# Nanobody substitutions against a Bacillota winged helix-turn-helix transcriptional regulator

Target, a winged helix-turn-helix transcriptional regulator from Bacillota: MSGDEAGVNNGDDIRDDSDTDIEANSKKILNAISAEPKATQKRLAEATGLSTRTISREIKNLRDSGIICRIGSDRSGFWKINNCKG

Starting nanobody, numbered sequentially along the chain: QVQLVESGGGLVQAGGSLRLSCAASGNLFFVKNMGWYRQTPGSQRELVATIEVILGNFAGNTNYVDSVKGRFTISGDNAKNTVYLQMSSLKPEDTAVYYCNLVSYKVRPGREYNYWGQGTQVTVSS

In silico complex, binder last:
């Protein structure tokens, strides 16, 4: 595998099955957002089948990472995926 | 776990055209963008063009360095997970090794990662 500094991103050597579940949950949430950009977190929980606690945590992680952003309010706005700072 | 394979480089006369390809193997769902950089000996890699990736699709904005605007076009083929750089009106100063780049993220720990291809030589003769 090629990468910057000719290395790979295997420096995070801790393997945890919860990381695979986090990616699966993020995919469900992102797909639901793509289908319903105006969805509230409550609606995302319904659409994905994930608990409201999981939705809240994963949304925070996705927002903090810059992967999604909420344009407008949580109740009446919409989600944007990627490129949130532009 | 993304691997990038570039192709399409070679020798071409000034004014000519080449099309570079970069095939990505692996999951592009968490990819933010792909692009092309180039490097001449003794210099750092410099940006040529980028294309946004949204949930695995090449559907977003493109960006170019000023020196290639109007001559180079970046595009993608979602079915093949492949990005292209169509280079037209080539000049000797375009001679360089061209590298495919991919920027992805992991939600936990919230980190971006850069992946690079091995490079493909483009040589433009006068």
């Amino acid at each position: 595998m090629s990468g910057d500094e000719a290395g790979v991103n295997n420096g995070d050597d801790i393997r945890d099955d919860s990381d695979t579940d986090i990616e699966a949950n993020s995919k469900k949430i992102l797909n639901a957002i793509s289908a319903e950009p105006k969805a509230t977190q409550k609606r995302l929980a319904e659409a994905t089948g994930l608990s409201t606690r999981t939705i809240s945590r994963e949304i925070k992680n996705l927002r903090d990472s810059g992967i999604i952003c909420r344009i407008g309010s949580d109740r009446s706005g919409f989600w944007k995926i990627n490129n949130c700072k532009g | 776990q993304v691997q990038l394979v570039e192709s399409g480089g070679g020798l071409v006369q000034a004014g000519g055209s080449l099309r570079l390809s970069c095939a990505a193997s692996g999951n592009l769902f968490f990819v933010k963008n792909m692009g092309w950089y180039r490097q001449t000996p003794g210099s750092q890699r410099e940006l040529v063009a980028t294309i946004e990736v949204i949930l695995g699709n090449f559907a977003g904005n493109t960006n170019y360095v000023d020196s290639v605007k109007g001559r180079f076009t970046i595009s993608g083929d979602n079915a093949k997970n492949t990005v292209y750089l169509q280079m037209s009106s080539l000049k000797p100063e375009d001679t360089a090794v061209y590298y495919c780049n991919l920027v992805s993220y992991k939600v936990r720990p919230g980190r971006e990662y850069n992946y690079w291809g091995q490079g493909t030589q483009v040589t433009v003769s006068s």

All structures and binding outcomes here come from computed predictions of the interface, not from measurement.

## CDR1 and the target helix

Design 1 carries p.Phe29Glu and p.Phe30Tyr. In the parent, the best design so far, Phe29 packs against target Lys27, Leu30 and Asn31, and Phe30 against target Glu23, Ser26, Lys27 and Leu30. Predicted binding is greatly reduced, and no reliable pose emerges. A charge and a hydroxyl may be costly to bury against this helix.

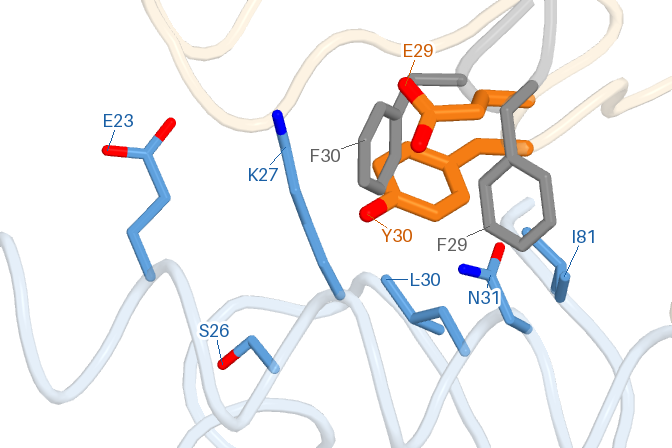
p.Phe29Glu and p.Phe30Tyr near target Glu23, Lys27 and Leu30, with old side chains gray, new ones orange and target residues blue. Here and below, any dashes link polar atoms that lie close in one sampled model; some don't hold up in repeat predictions, and the text doesn't count them.

Design 2 pairs p.Phe29Leu, at the same helix contact, with p.Tyr115Asn, at a CDR3 residue lacking a steady target partner. It scores far below the parent and cannot be placed confidently. Leucine keeps the hydrophobicity, so the ring's flat shape may matter, although the CDR3 change could also contribute.

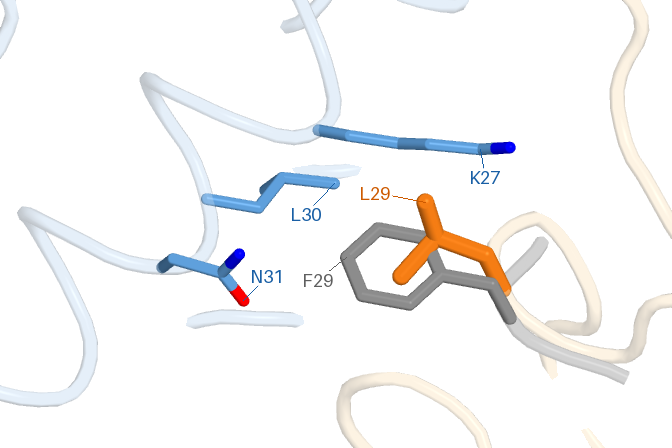
p.Phe29Leu beside target Lys27, Leu30 and Asn31.

In design 3, p.Phe29Gln accompanies p.Gly110Asn, where the CDR3 glycine grazes target Ser65. Predicted affinity is much lower, with an uncertain pose. A polar amide is probably a weak replacement for a ring lying on target Leu30.

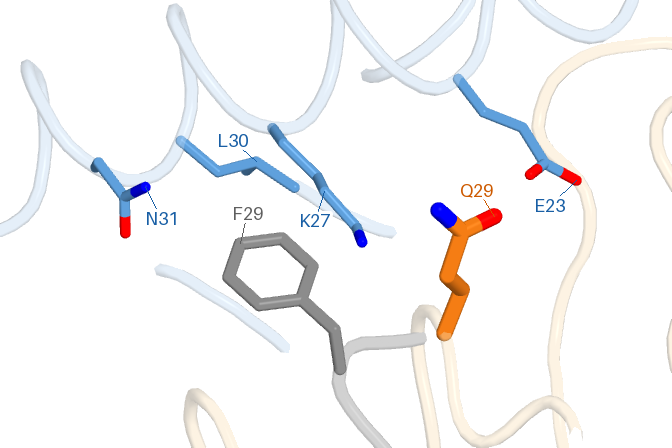
p.Phe29Gln, overlaid on the parent's pose, near target Lys27, Leu30 and Asn31.

Design 4 combines p.Phe30Lys, p.Val107Ile and p.Asn114Tyr. Phe30 lies on the helix, Val107 meets target Asn61 and Leu62, and Asn114 has no stable contact. This is a much poorer predicted binder, without a dependable pose. Lysine at 30 would trade aromatic packing for a positive charge near target Lys27, a plausible liability.

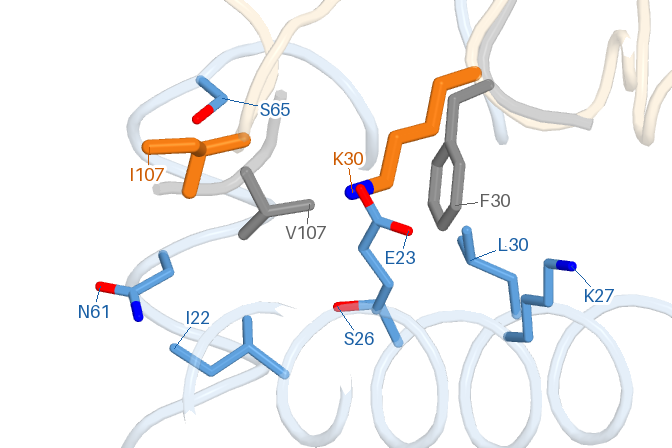
p.Phe30Lys and p.Val107Ile, overlaid on the parent's pose, near target Glu23, Lys27, Leu30 and Asn61.

Design 5 introduces p.Phe30Met, p.Val53Ile and p.Tyr105Trp. Besides the helix contact of Phe30, these involve the backbone hydrogen bond from Val53 to target Asn82 and the packing of Tyr105 on target Ile67. Predicted binding is sharply reduced and the placement is unreliable. Hydrophobicity is preserved throughout, suggesting a problem of shape.

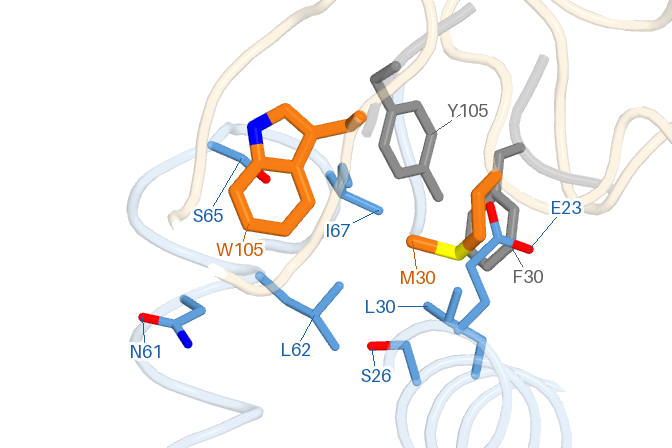
p.Phe30Met and p.Tyr105Trp near target Ser26, Leu30 and Ile67.

Design 6 revisits Phe30 and Val53 with p.Phe30Ile and p.Val53Ala, adding p.Tyr113Lys at a residue with no consistent contact. It scores below the parent, and its pose is unresolved. Isoleucine may cover less helix surface than phenylalanine, but the three effects cannot be separated.

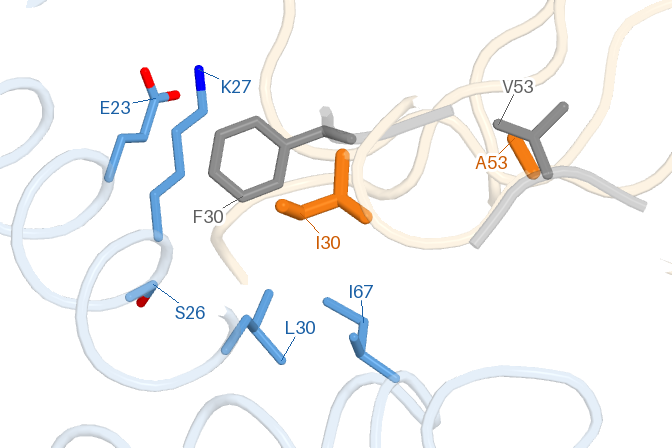
p.Phe30Ile and p.Val53Ala, shown with target Glu23, Ser26, Leu30 and Ile67.

## The CDR3 tip and the CDR2 edge

Design 7 carries p.Ile54Thr and p.Val107Tyr, replacing residues that rest on target Ile81 and on target Asn61 and Leu62, respectively. Predicted affinity is lower. The pose shifts: Thr54 still meets Ile81, while Tyr107 reaches target Ile22 and binder Arg108 loses its hold there. The large ring may displace its neighbour.

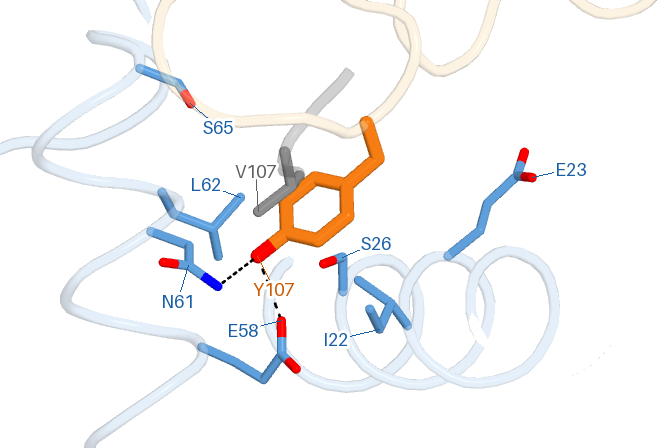
p.Val107Tyr among target Ile22, Asn61 and Leu62.

Design 8 combines p.Val107Leu, p.Arg108Leu and p.Gly110Pro. Val107 contacts target Asn61 and Leu62, Arg108 lies against target Ile22, and Gly110 only brushes target Ser65. Predicted binding is improved, and this becomes the parent. In a shifted pose, both leucines pack on Ile22, Pro110 meets target Asp64 and Ser65, and Tyr105 extends to target Ser65, Gly66 and Asn82. Phe29 loses target Asn31, and Ile54 loses target Ile81. Nonpolar cover for Ile22 and a loop stiffened by proline plausibly outweigh those losses, though no single substitution can be credited.

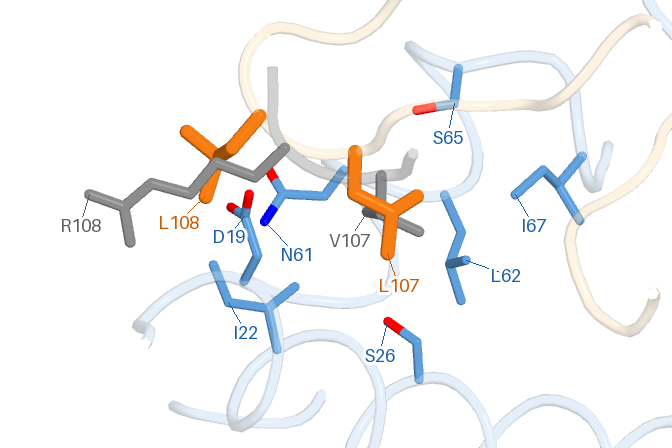
p.Val107Leu and p.Arg108Leu near target Asp19, Ile22, Asn61 and Leu62.

Design 9 alters CDR2 through p.Glu52Thr, p.Val53Thr and p.Leu55Met. Glu52 hydrogen-bonds to target Asn83, the Val53 backbone bonds to target Asn82, and Leu55 packs on target Leu30 and Ile81. The design scores far below its parent. Thr53 keeps the backbone bond, but Thr52 hardly reaches the asparagines, and Met55 exchanges Ile81 for target Ser34. Losing both the Asn83 bond and a hydrophobic contact probably explains the drop.

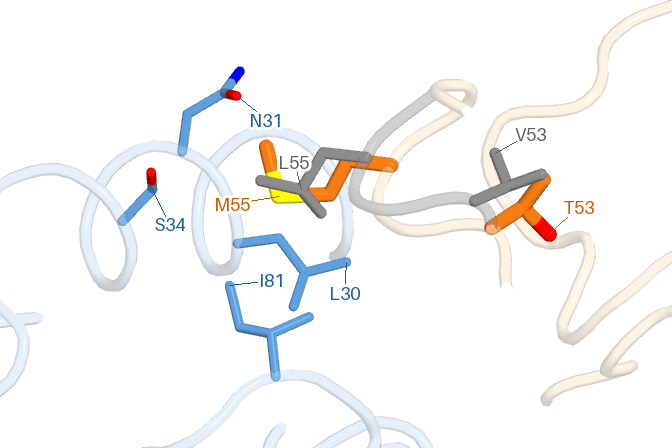
p.Leu55Met and p.Val53Thr, shown with target Leu30, Ser34 and Ile81.

## Nonpolar contacts across the loops

Design 10 makes p.Phe30Leu, p.Leu107Glu and p.Leu108Thr. Phe30 now touches target Ile67 as well as the helix, and both leucines cover target Ile22. Predicted affinity is far lower, and no trustworthy pose results. Polar replacements likely suit Ile22 poorly, compounding the loss of the ring.

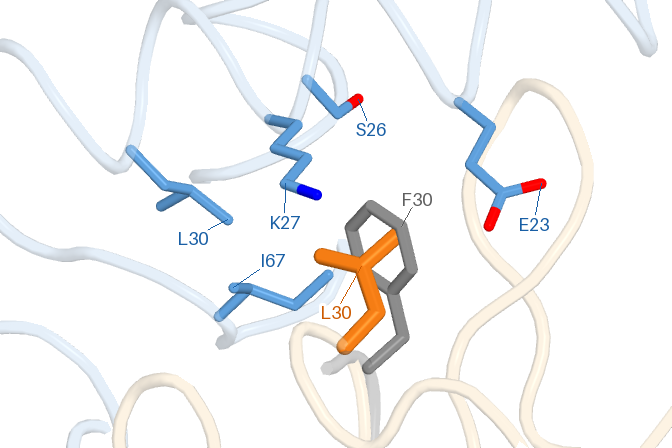
p.Phe30Leu near target Ser26, Lys27, Leu30 and Ile67.

Design 11 contains p.Phe29Tyr, p.Val31Thr and p.Leu107Gln. Phe29 sits on target Lys27 and Leu30, Val31 skims target Asn82, and Leu107 contacts target Ile22. The result is a much poorer predicted binder of uncertain orientation. Each substitution adds polarity, which may make burial less favorable.

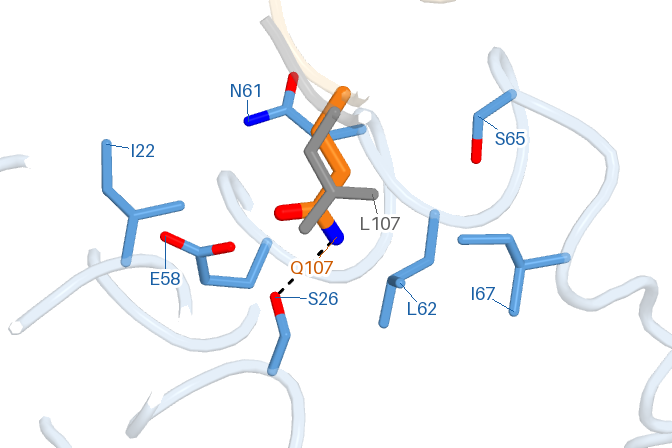
p.Leu107Gln near target Ile22, Asn61 and Leu62.

Design 12 repeats p.Phe29Tyr with p.Val31Ile and p.Lys106Asn; Lys106 makes a backbone hydrogen bond to target Ser65. Predicted binding is again greatly reduced, with no settled pose. Tyr29 is shared with design 11, which casts suspicion on its hydroxyl without isolating it.

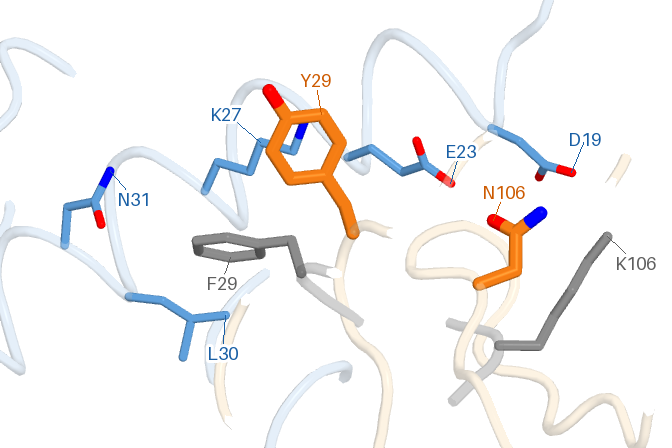
p.Phe29Tyr and p.Lys106Asn, overlaid on the parent's pose, with target Asp19, Lys27 and Leu30.

Design 13 brings together p.Glu52His, p.Tyr105Phe and p.Pro110Gln. Glu52 bonds to target Asn83, Tyr105 spans target Ser65, Gly66, Ile67 and Asn82, and Pro110 rests on target Asp64 and Ser65. It scores well below the parent and lacks a credible pose. Removing the carboxylate, the hydroxyl or the proline's rigidity could each be responsible.

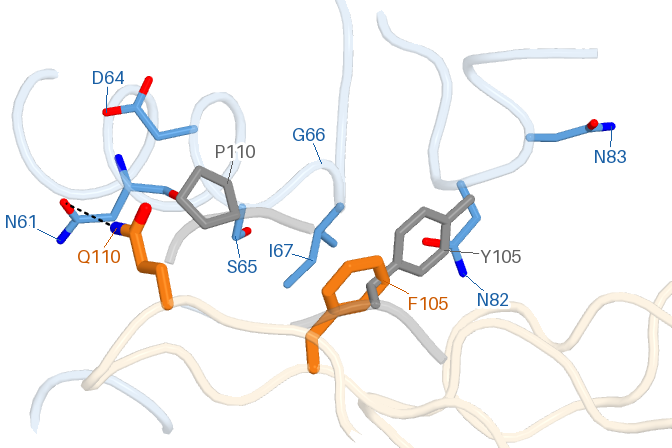
p.Tyr105Phe and p.Pro110Gln near target Asp64, Ser65, Ile67 and Asn82.

Design 14 also carries p.Pro110Gln, alongside p.Leu55Tyr at the contact with target Leu30 and Ile81. Predicted affinity is much lower, and the pose is indeterminate. Tyrosine may crowd that site, or glutamine may loosen CDR3.

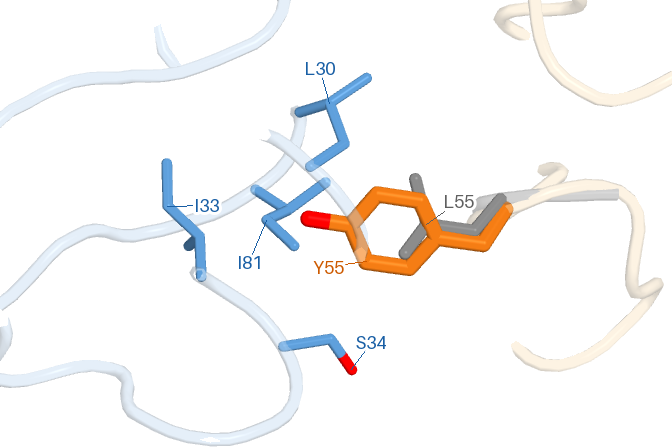
p.Leu55Tyr, overlaid on the parent's pose, near target Leu30, Ser34 and Ile81.

## The polar rim and neighbouring contacts

Design 15 comprises p.Glu52Asp, at the hydrogen bond to target Asn83, and p.Arg111Gly, at a residue without a lasting contact. It is a better predicted binder and replaces the parent. Asp52 keeps the bond, and Gly111 lightly touches target Ser65. The shorter acid may bond with less loss of flexibility, or glycine may ease the turn after Pro110.

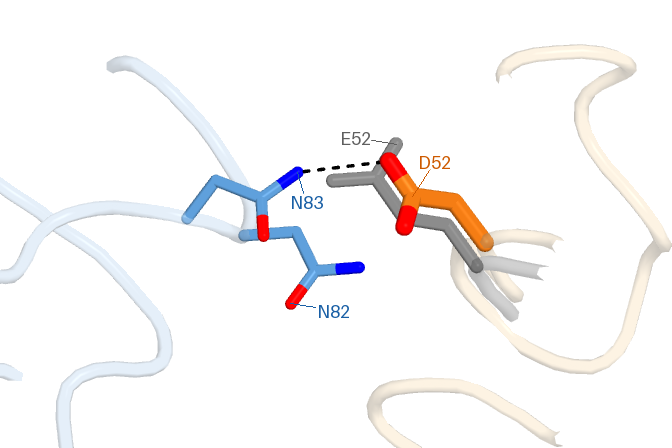
p.Glu52Asp beside target Asn82 and Asn83.

Design 16 introduces p.Asn57Lys, where the asparagine has no regular target partner, and p.Lys106Thr, where the backbone bonds to target Ser65. It scores above the parent, and both substitutions are carried forward. Lys57 makes no steady contact and Thr106 only grazes Ser65, but Leu107 gains a backbone hydrogen bond to target Asn61, and Phe30 picks up packing on target Leu30, as seen in earlier parents. The benefit therefore appears indirect, perhaps through reseating of CDR3.

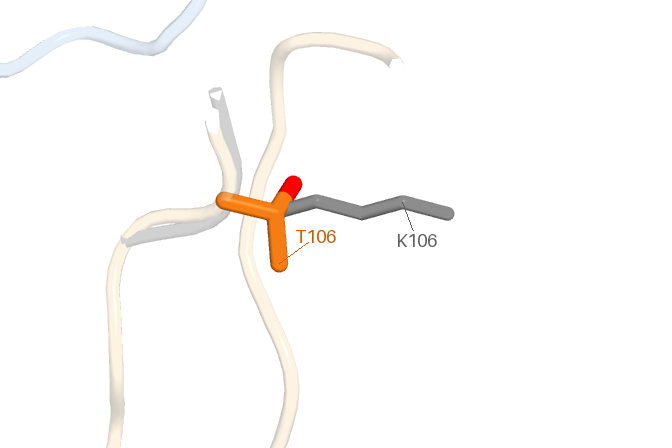
p.Lys106Thr, with no target residue close enough to be drawn.

Design 17 restores starting residues through p.Asp52Glu, p.Thr106Lys and p.Leu108Arg. Asp52 bonds to target Asn83, Thr106 brushes target Ser65, and Leu108 packs on target Asp19 and Ile22. Predicted binding is reduced. Glu52 switches to target Asn82, and Lys106 regains its Ser65 backbone bond while Leu107 loses the one to target Asn61. Arg108 still touches Ile22 and forms salt bridges with target Asp17 and Glu58, but approaches target Arg57. Repulsion and the lost bond may offset these exposed ion pairs.

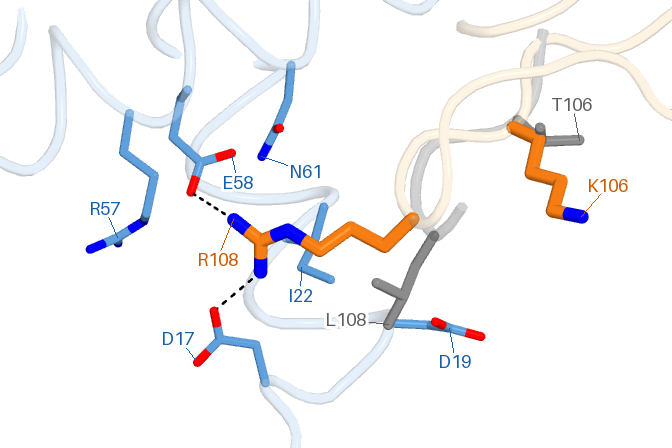
p.Leu108Arg and p.Thr106Lys near target Asp17, Ile22, Arg57 and Glu58.

Design 18 carries the reversions p.Thr106Lys, p.Leu107Val and p.Gly111Arg. Thr106 and Gly111 skim target Ser65, while Leu107 packs on target Ile22 and bonds to target Asn61. Predicted affinity is far lower. The pose shifts, with Lys106 pairing with target Asp19, Val107 packing on target Ile22, Asn61 and Leu62, and Arg111 lacking a stable partner. The Asn61 bond and the contact of Phe30 with target Leu30 disappear, and the new salt bridge apparently cannot compensate.

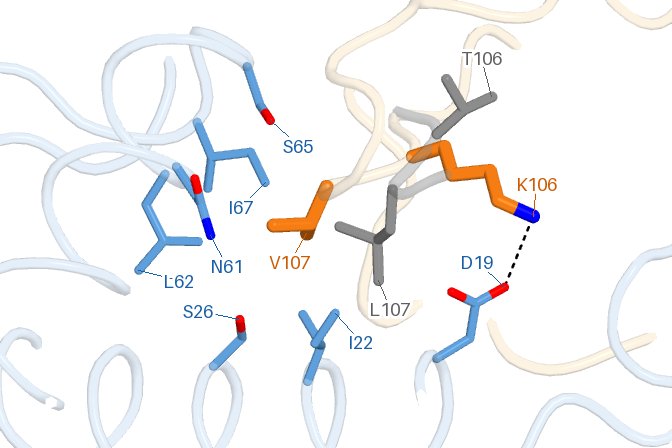
p.Leu107Val and p.Thr106Lys, with the parent overlaid on the new pose, near target Asp19, Ile22 and Asn61.

Design 19 combines p.Phe30Leu, p.Ile54Lys and p.Leu108Ile. Phe30 covers the helix and target Ile67, Ile54 now packs on target Ile81 and Asn82, and Leu108 meets target Asp19 and Ile22. It scores far below the parent, with no reliable placement. The missing ring and a charge beside Ile81 are plausible causes.

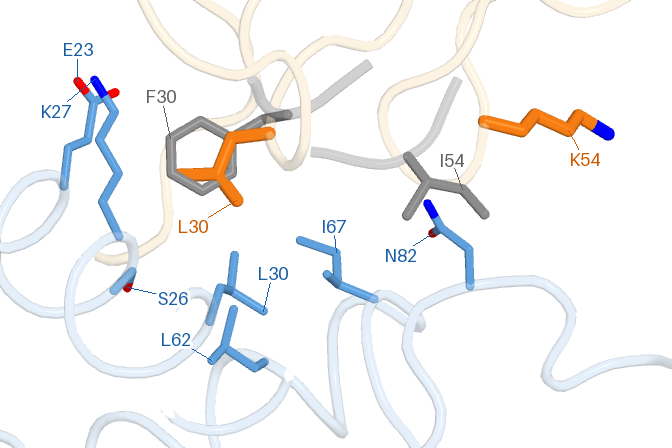
p.Phe30Leu and p.Ile54Lys near target Leu30, Ile67 and Asn82.

## What the predictions favor

Design 16 is the best overall, with a confidently modelled interface and much higher predicted affinity than the starting nanobody. It carries p.Glu52Asp, p.Asn57Lys, p.Lys106Thr, p.Val107Leu, p.Arg108Leu, p.Gly110Pro and p.Arg111Gly.

Its sequence: QVQLVESGGGLVQAGGSLRLSCAASGNLFFVKNMGWYRQTPGSQRELVATIDVILGKFAGNTNYVDSVKGRFTISGDNAKNTVYLQMSSLKPEDTAVYYCNLVSYTLLPPGEYNYWGQGTQVTVSS

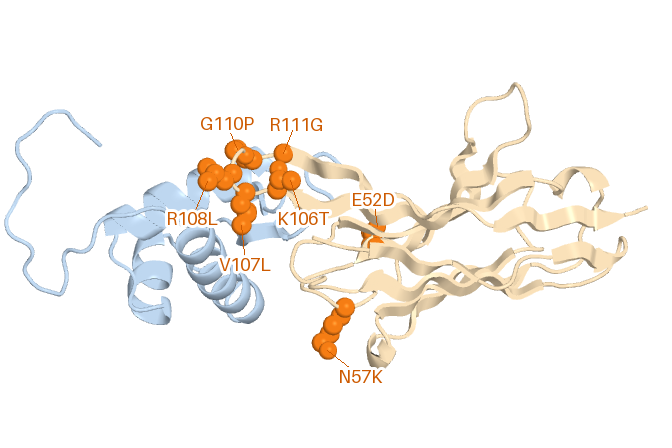
The final complex, with the target pale blue, the binder pale orange and side chains that differ from the start as orange spheres.

Because substitutions always come in groups, preferences at single positions are inferences. In CDR1, the predictions favor phenylalanine at 29 and 30, against the target helix around Lys27 and Leu30. Every design replacing either scores lower, even with tyrosine or an aliphatic residue.

In CDR2, they favor a short acid at 52 for target Asn83, the Val53 backbone bond to target Asn82, and aliphatic Ile54 and Leu55 around target Ile81.

In CDR3, they favor Tyr105 packed along target Ser65 to Ile67 and hydrogen-bonded to target Asn82, leucines at 107 and 108 over target Ile22, and Pro110 against target Asp64 and Ser65. Thr106 and Gly111 may help seat the loop for the backbone bond from Leu107 to target Asn61.

The predictions disfavor polar or bulkier replacements at the hydrophobic contacts, and salt bridges gained at the expense of close packing and that backbone bond.